Mutating a minibinder against a Halobacteriales DksA C4-type domain protein

A lone histidine, just past a pair of cysteines, marks one end of the binding site on this target, a DksA C4-type domain-containing protein from unclassified Halobacteriales. From there the site runs back along a helical stretch rich in leucines and acidic residues. All complexes here are models, and all outcomes are predicted from them, not measured.

Target sequence: MADQTDTEEEQRTTEEEPEESTQEESLDEDIVVDIDSAADSETQLDQLQETVRNQNEEIDELQGLLMDLSTRVADDGGMGVCTDCHGAVVKTKGWFQPTTIECQRCGRVYHEY

Starting binder: GDDDDDDDDDDDIDIIDLIKKIFKQIMKTMKTAKALKKIASNNGNELLKKIINKNYKKLLKLYVHSVFIFSRKIKKKSKKNG

Computed backbone of the complex, before any changes:
Amino acid sequence: MADQTDTEEEQRTTEEEPEESTQEESLDEDIVVDIDSAADSETQLDQLQETVRNQNEEIDELQGLLMDLSTRVADDGGMGVCTDCHGAVVKTKGWFQPTTIECQRCGRVYHEY
Amino acid sequence: GDDDDDDDDDDDIDIIDLIKKIFKQIMKTMKTAKALKKIASNNGNELLKKIINKNYKKLLKLYVHSVFIFSRKIKKKSKKNG
Repeated sequence: MADQTDTEEEQRTTEEEPEESTQEESLDEDIVVDIDSAADSETQLDQLQETVRNQNEEIDELQGLLMDLSTRVADDGGMGVCTDCHGAVVKTKGWFQPTTIECQRCGRVYHEY
Repeated sequence: GDDDDDDDDDDDIDIIDLIKKIFKQIMKTMKTAKALKKIASNNGNELLKKIINKNYKKLLKLYVHSVFIFSRKIKKKSKKNG
């Protein structure tokens, strides 16, 4: 009942692992950071550190925008996304309590009416 | 001109445009973080590489979050089609 040893083993594989960073785009061109190439190493390090700090602030802003979007979607009657668990963020009508916008999975409250 | 039929569509389009802009910025910031990691590695700065990696992990979480929001907006559109 087993009969699969008669298969052709002709394999045409010149599989070279494509380096994604080499073919994607000139990432070096995208990193126009404010680093003065004529400055000494201490100054260049300070510039690099400041750029990284500014990036962290940008990340916090992006997170806030996504949270606001999820709240807006739920307020409009749709289904947002919880930042903690990716559960559904929806407008929930309480029987004893006011209407809320909250995650159905973890219970995080985004807004109370 | 005629601009009297844009109340419901504007809300959906505005949200979709906003999530696209945020998604694009997340991707741009991820590319910058990879480039900064290269620079920190060339300088032998292990502490700064750690900080950059932490930022990259945060960006991956935001990327996943944006994909979930976008997926749910598309699902709402599909329901409208039926």

The binder has 82 residues, arranged as an aspartate-rich tail and two helices. A script chooses the mutations, and each trial is compared with the working design, the best so far.

Trial 1. I39M+N55L changes binder I39, which rests against target L48 from helix 1, and binder N55, which meets target I59 from helix 2. The variant scores far below the starting design, which is kept. The model cannot place it reliably on the target, so there are no contacts to explain the drop or assign it to either mutation.

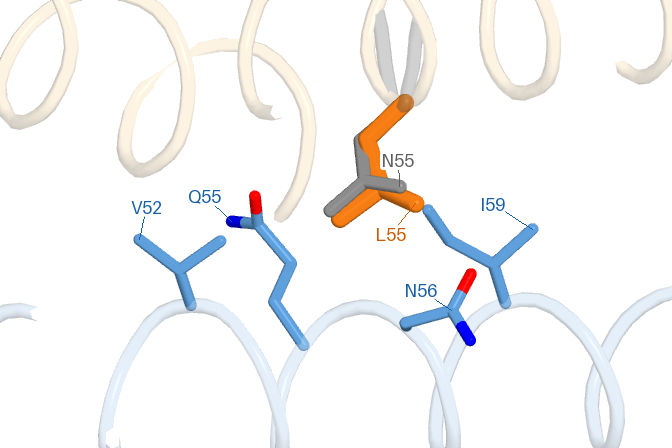
N55L, with the variant laid onto the earlier pose near target V52, Q55, N56 and I59; in close-ups the old side chain is gray, the new one orange and the target's residues blue. Each close-up shows one of several predicted models, with close polar atoms joined by dashes; the text counts only contacts that most of the models share.

Trial 2. Q25G+K76L replaces a helix 1 glutamine that hydrogen-bonds to target E58 and lies against target L62, plus a helix 2 lysine that grazes target D76 and G78. Computed binding goes up, and both mutations enter the working design. G25 only brushes target L62, and L76 has no lasting partner. The pose shifts, however: binder I15 gains target R72, and binder L18 gains target L65 and D68, while some helix 2 contacts disappear. The reseating may explain the gain, though neither mutation is tested alone.

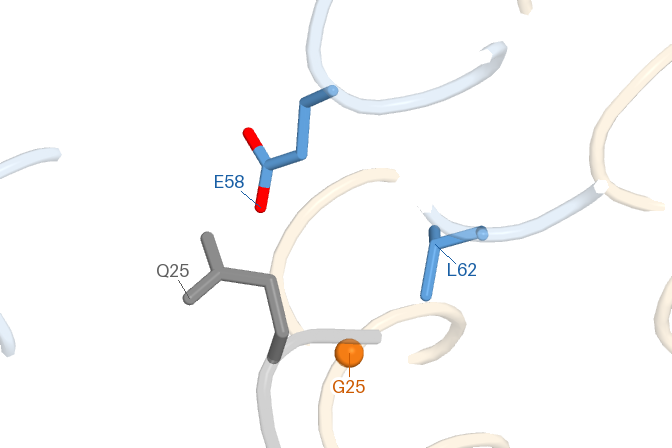
Q25G beside target E58 and L62.

Trial 3. K58R+H65Q alters two helix 2 residues. Binder K58 contacts target I59, while binder H65 sits against target L66, V81, T83 and H86 and hydrogen-bonds to that histidine. The pair is superior by the score and is carried forward. R58 keeps I59 and adds a salt bridge to target D60 and hydrogen bonds to target N56 and Q63. Q65 retains the histidine's neighbors but bonds to the target C82 backbone instead. Arginine's ability to donate several hydrogen bonds plausibly suits this polar patch, although the credit cannot be divided.

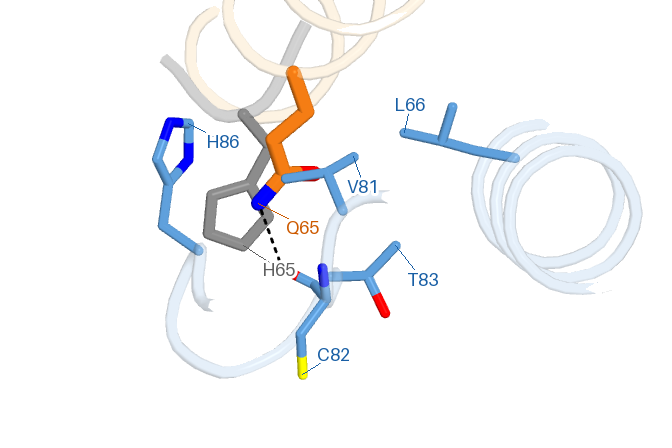
H65Q among target L66, V81, C82, T83 and H86.

Trial 4. A33S+L36Y acts on helix 1, where A33 just reaches target Q55 and L36 leans on target T51 and Q55. Computed binding goes down, and the pair is dropped. S33 remains marginal. Y36 contacts target L48 and T51 and hydrogen-bonds to the target V32 backbone, but binder I39 loses target L48 and binder L48 loses target V52. The larger ring may disturb its neighbors' packing.

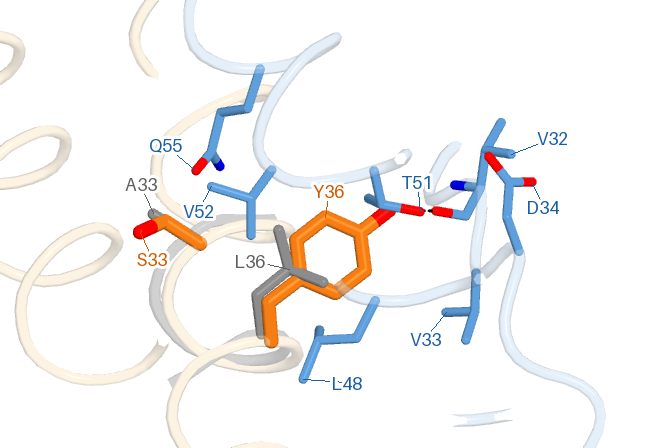
L36Y and A33S near target V32, L48, T51 and Q55.

Trial 5. N55T+R58L changes two binder residues that touch target I59, of which R58 also bonds to target N56, D60 and Q63. The result is far inferior by the score and is discarded. No dependable pose emerges. Leucine cannot make arginine's polar bonds, which is one possible cause, but binder N55 was also replaced in trial 1, with a similar collapse.

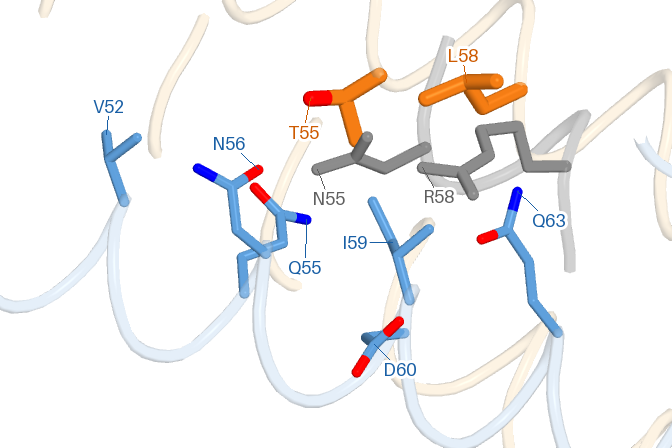
R58L and N55T near target N56, I59, D60 and Q63.

Trial 6. K38V+K61Q replaces binder K38, which has no regular target partner, and binder K61, which hydrogen-bonds to the backbone of target T83 and D84. Computed binding is essentially unchanged, so the working design stands. V38 stays off the interface and Q61 only skims target H86. Binder N55 takes over R58's bond to target N56. The backbone bonds from K61 appear dispensable in this combination.

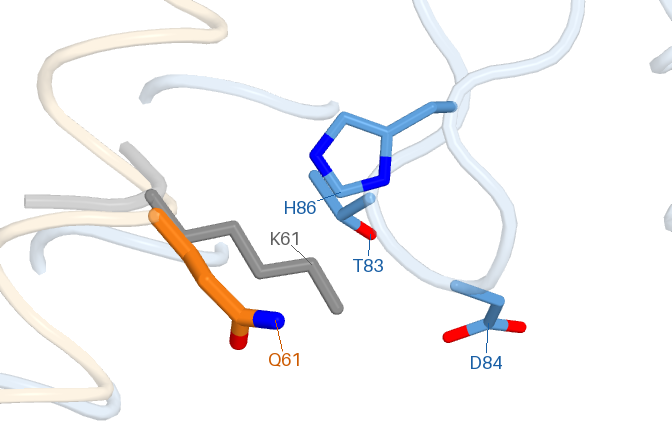
K61Q near target T83, D84 and H86.

Trial 7. L62Q+Q65R falls in helix 2. Binder L62 lies against target L62, Q63 and L66, and binder Q65 touches target L66, V81, T83 and H86 while bonding to the C82 backbone. This variant scores below the working design and is set aside. Q62 hydrogen-bonds to target Q63 and the I59 backbone, and R65 adds bonds to target H86 and the T83 backbone. Meanwhile binder R58 and K61 lose their bonds to Q63 and T83, respectively. The new bonds may merely displace old ones, while putting a polar amide among leucines.

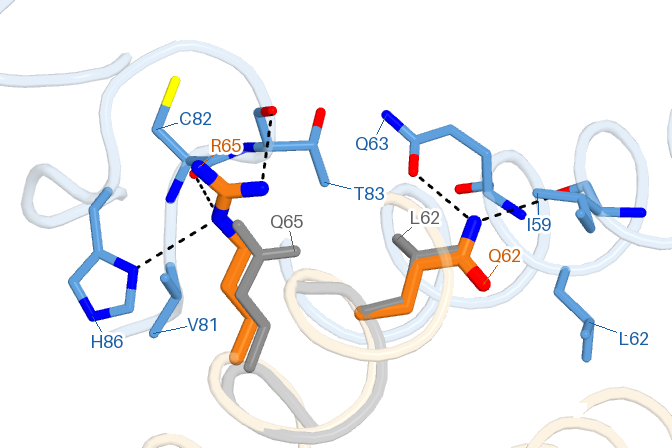
Q65R and L62Q near target I59, L62, Q63, C82, T83 and H86.

Trial 8. A35K lengthens a helix 1 residue that makes only glancing contact with target L27 and V33. The variant scores level with the working design and is not kept. K35 forms a salt bridge with target E29 and rests on target V32. The new ion pair may repay little more than the cost of ordering a lysine and shedding its water.

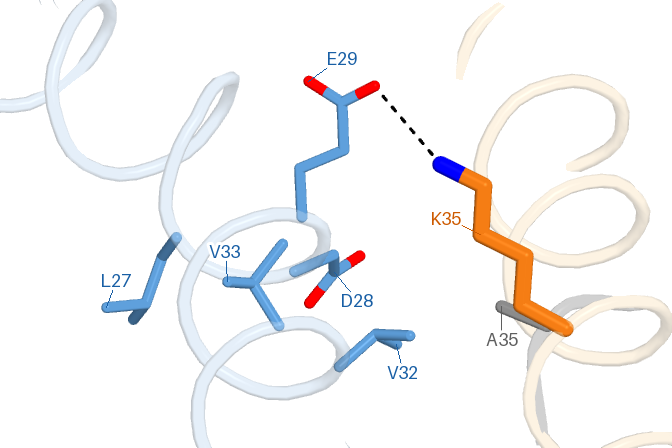
A35K near target L27, E29, V32 and V33.

Trial 9. V64Y puts an aromatic ring on helix 2, where the valine only just meets target H86. Computed binding holds steady, and the valine stays. Y64 finds no consistent target contact, suggesting that this position lies too far out for added bulk to matter.

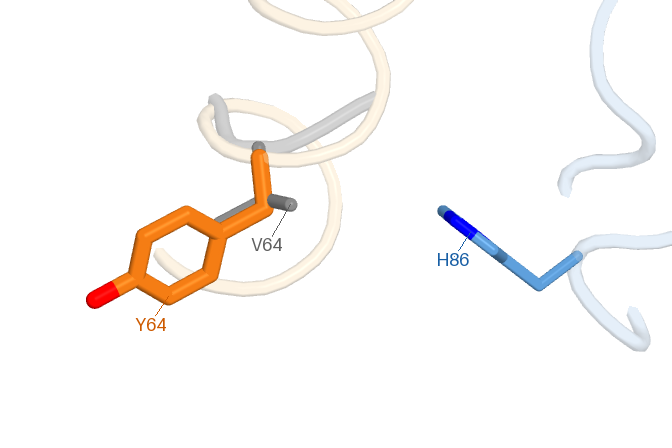
V64Y near target H86.

Trial 10. A33S+R72L revisits binder A33, at the edge of target Q55, and replaces binder R72, which lies on target M79. The score hardly moves, and neither mutation is adopted. L72 still meets M79, so this contact seems not to need a charge. Since A33S is tolerated here, L36Y becomes the likelier cause of the drop in trial 4.

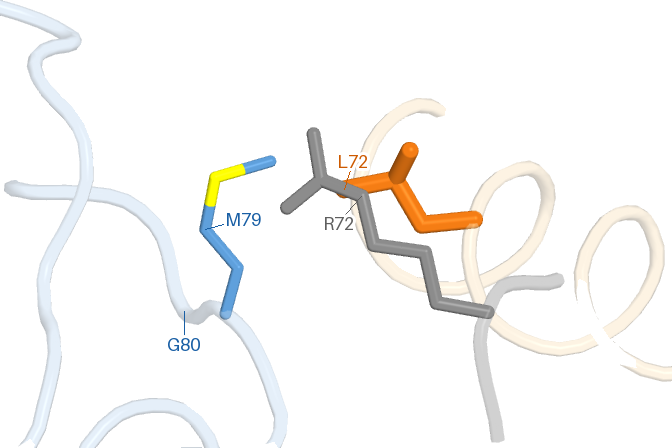
R72L beside target M79 and G80.

Trial 11. A35Q+L48F changes binder A35, faintly touching target L27 and V33, and binder L48, which sits against target L48, Q49 and V52. The pair is neither superior nor inferior by the score and is left behind. Q35 has no stable partner. F48 trades target V52 for L45, and binder I39 loses target L48. The ring seems to rearrange the hydrophobic packing without improving it.

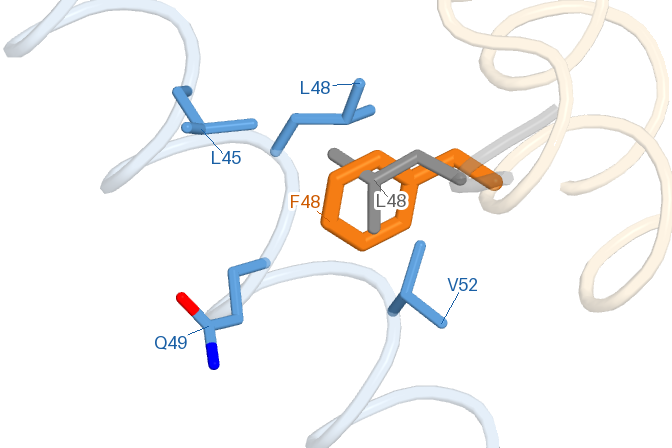
L48F among target L45, L48, Q49 and V52.

Trial 12. K61N+S66R replaces binder K61, bonded to the target T83 and D84 backbone, and binder S66, which grazes target L66. Computed binding goes down sharply, and the working design is retained. N61 makes no lasting contact, R66 still only grazes L66, and a few hydrogen bonds shift elsewhere. Trial 6 lost the same lysine bonds without harm, so suspicion falls on S66R or on asparagine's poor helix propensity. The contacts do not explain so large a fall.

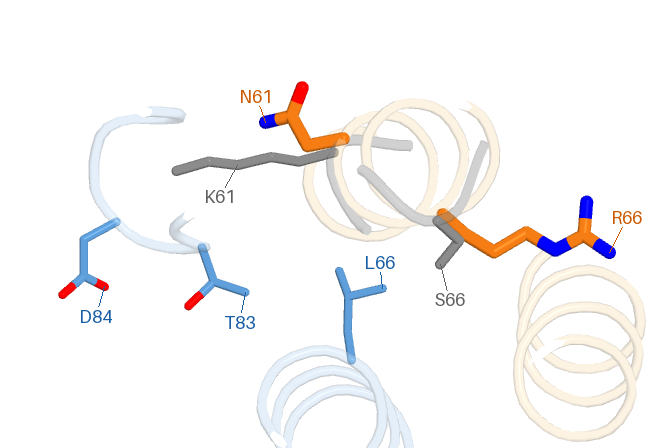
K61N and S66R near target L66, T83 and D84.

Trial 13. K28L+K61F makes two binder lysines hydrophobic: K28, with no settled target contact, and K61, with its backbone bonds to target T83 and D84. The variant is inferior by the score and is not carried on. L28 gains no partner, F61 only brushes target T83 and H86, and binder L48 loses target V52. Leaving both nonpolar side chains with so little to pack against may be the cost.

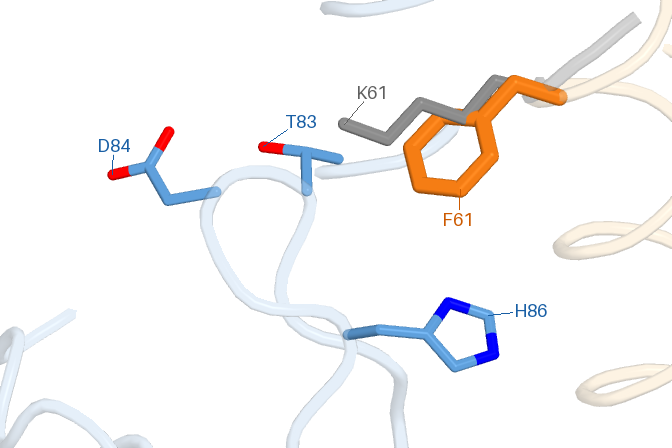
K61F near target T83, D84 and H86.

Trial 14. T32I+A33V enlarges neighbors in helix 1. Both lightly touch target Q55, and T32 also skims target V33. Computed binding stays about where it was, as does the working design. I32 now contacts target D28 and Q55, and V33 meets Q55, but binder T29 loses its backbone hydrogen bond to Q55. The added packing and the lost bond may cancel.

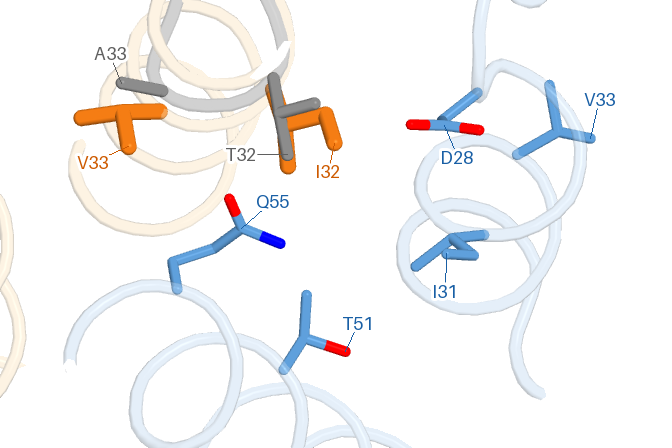
T32I and A33V near target D28, V33 and Q55.

Trial 15. K38G+Q65F replaces the unengaged binder K38 and binder Q65, which contacts target L66, V81, T83 and H86 and bonds to the C82 backbone. The pair scores far below the working design and is discarded. F65 keeps L66, V81 and T83 but loses H86 and the hydrogen bond, while G38 makes no regular contact. Phenylalanine may leave the target backbone unsatisfied, or glycine may loosen helix 1; this trial cannot tell them apart.

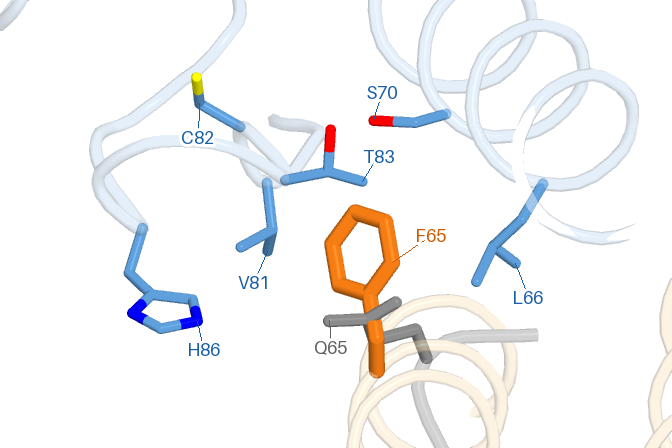
Q65F among target L66, V81, C82, T83 and H86.

Trial 16. K73M changes a helix 2 lysine that has no persistent contact with the target. Computed binding goes up, and the mutation joins the working design. M73 settles against target L69 and V73, and binder I69 also reaches V73. Binder N43 gains a bond to target Q44, and binder Q65 bonds to the target T83 backbone while losing L66. Methionine has roughly lysine's reach without its charge, which probably lets it cover this nonpolar patch.

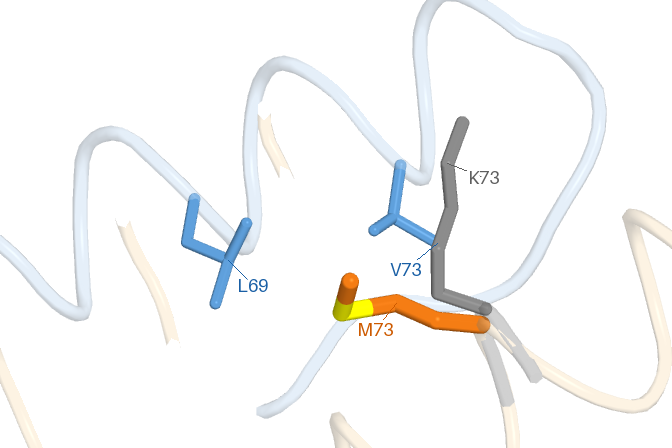
K73M beside target L69 and V73, with the old binder laid onto the new pose.

Trial 17. L18S shrinks a helix 1 leucine that lies against target L65 and L69. By the score the serine is inferior, so the leucine stays. S18 only brushes target L69 and R72. A new salt bridge between binder D14 and target R72 does not make up the difference, suggesting that these target leucines need a sizeable hydrophobic partner.

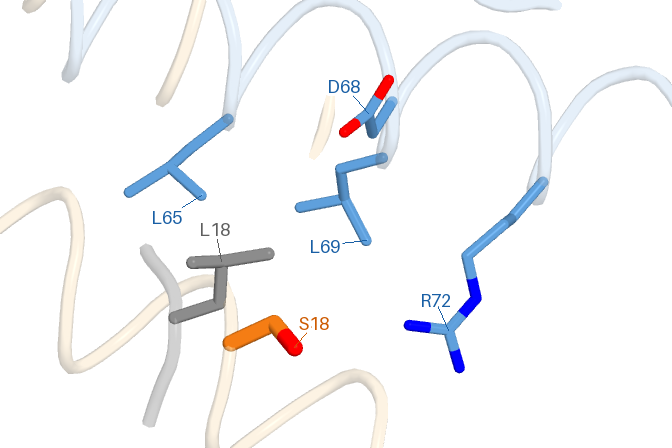
L18S near target L65, D68, L69 and R72.

The best design overall comes from trial 16 and carries Q25G+K58R+H65Q+K73M+K76L. It scores far above the start, and its interface is predicted with confidence.

Final binder: GDDDDDDDDDDDIDIIDLIKKIFKGIMKTMKTAKALKKIASNNGNELLKKIINKNYKRLLKLYVQSVFIFSRMIKLKSKKNG

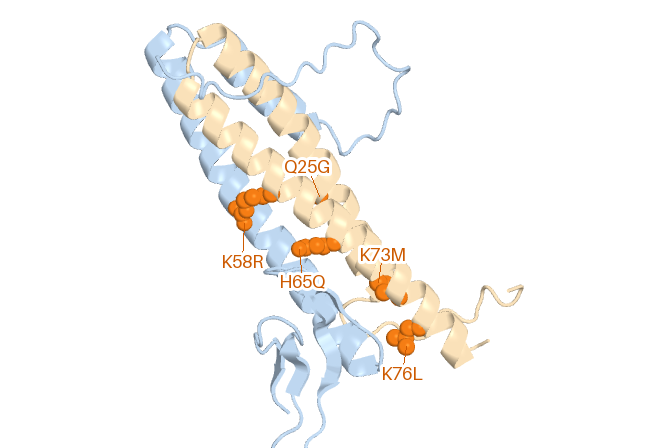
The whole final complex, with the target pale blue, the binder pale orange and the side chains that differ from the start as orange spheres.

The predictions favor hydrophobic coverage of target L65, L66, L69 and V73, supplied by binder I15, L18, I19, I22, I69 and M73. Single mutations support two of these directly: leucine over serine at 18, and methionine over lysine at 73. Along the rest of the target helix, aliphatic binder residues L36, I39, L48, I52, L59 and L62 cover target L48, T51, V52, I59 and L62. Aromatic replacements at 36 and 48 bring no predicted benefit.

The polar parts of the site appear to favor arginine at binder 58, facing target D60 and Q63, and glutamine at 65, bonding to the target backbone around C82 and T83. These preferences rest on paired mutations, as does the case for keeping binder N55, G25 and L76.

The models argue against a small polar residue at binder 18 and, less certainly, against nonpolar residues at 58 or 65, glutamine at 62, arginine at 66 and glycine at 38. An extra salt bridge or hydrogen bond does not by itself raise predicted binding; the clearest gain comes from covering hydrophobic target surface within reach of the binder.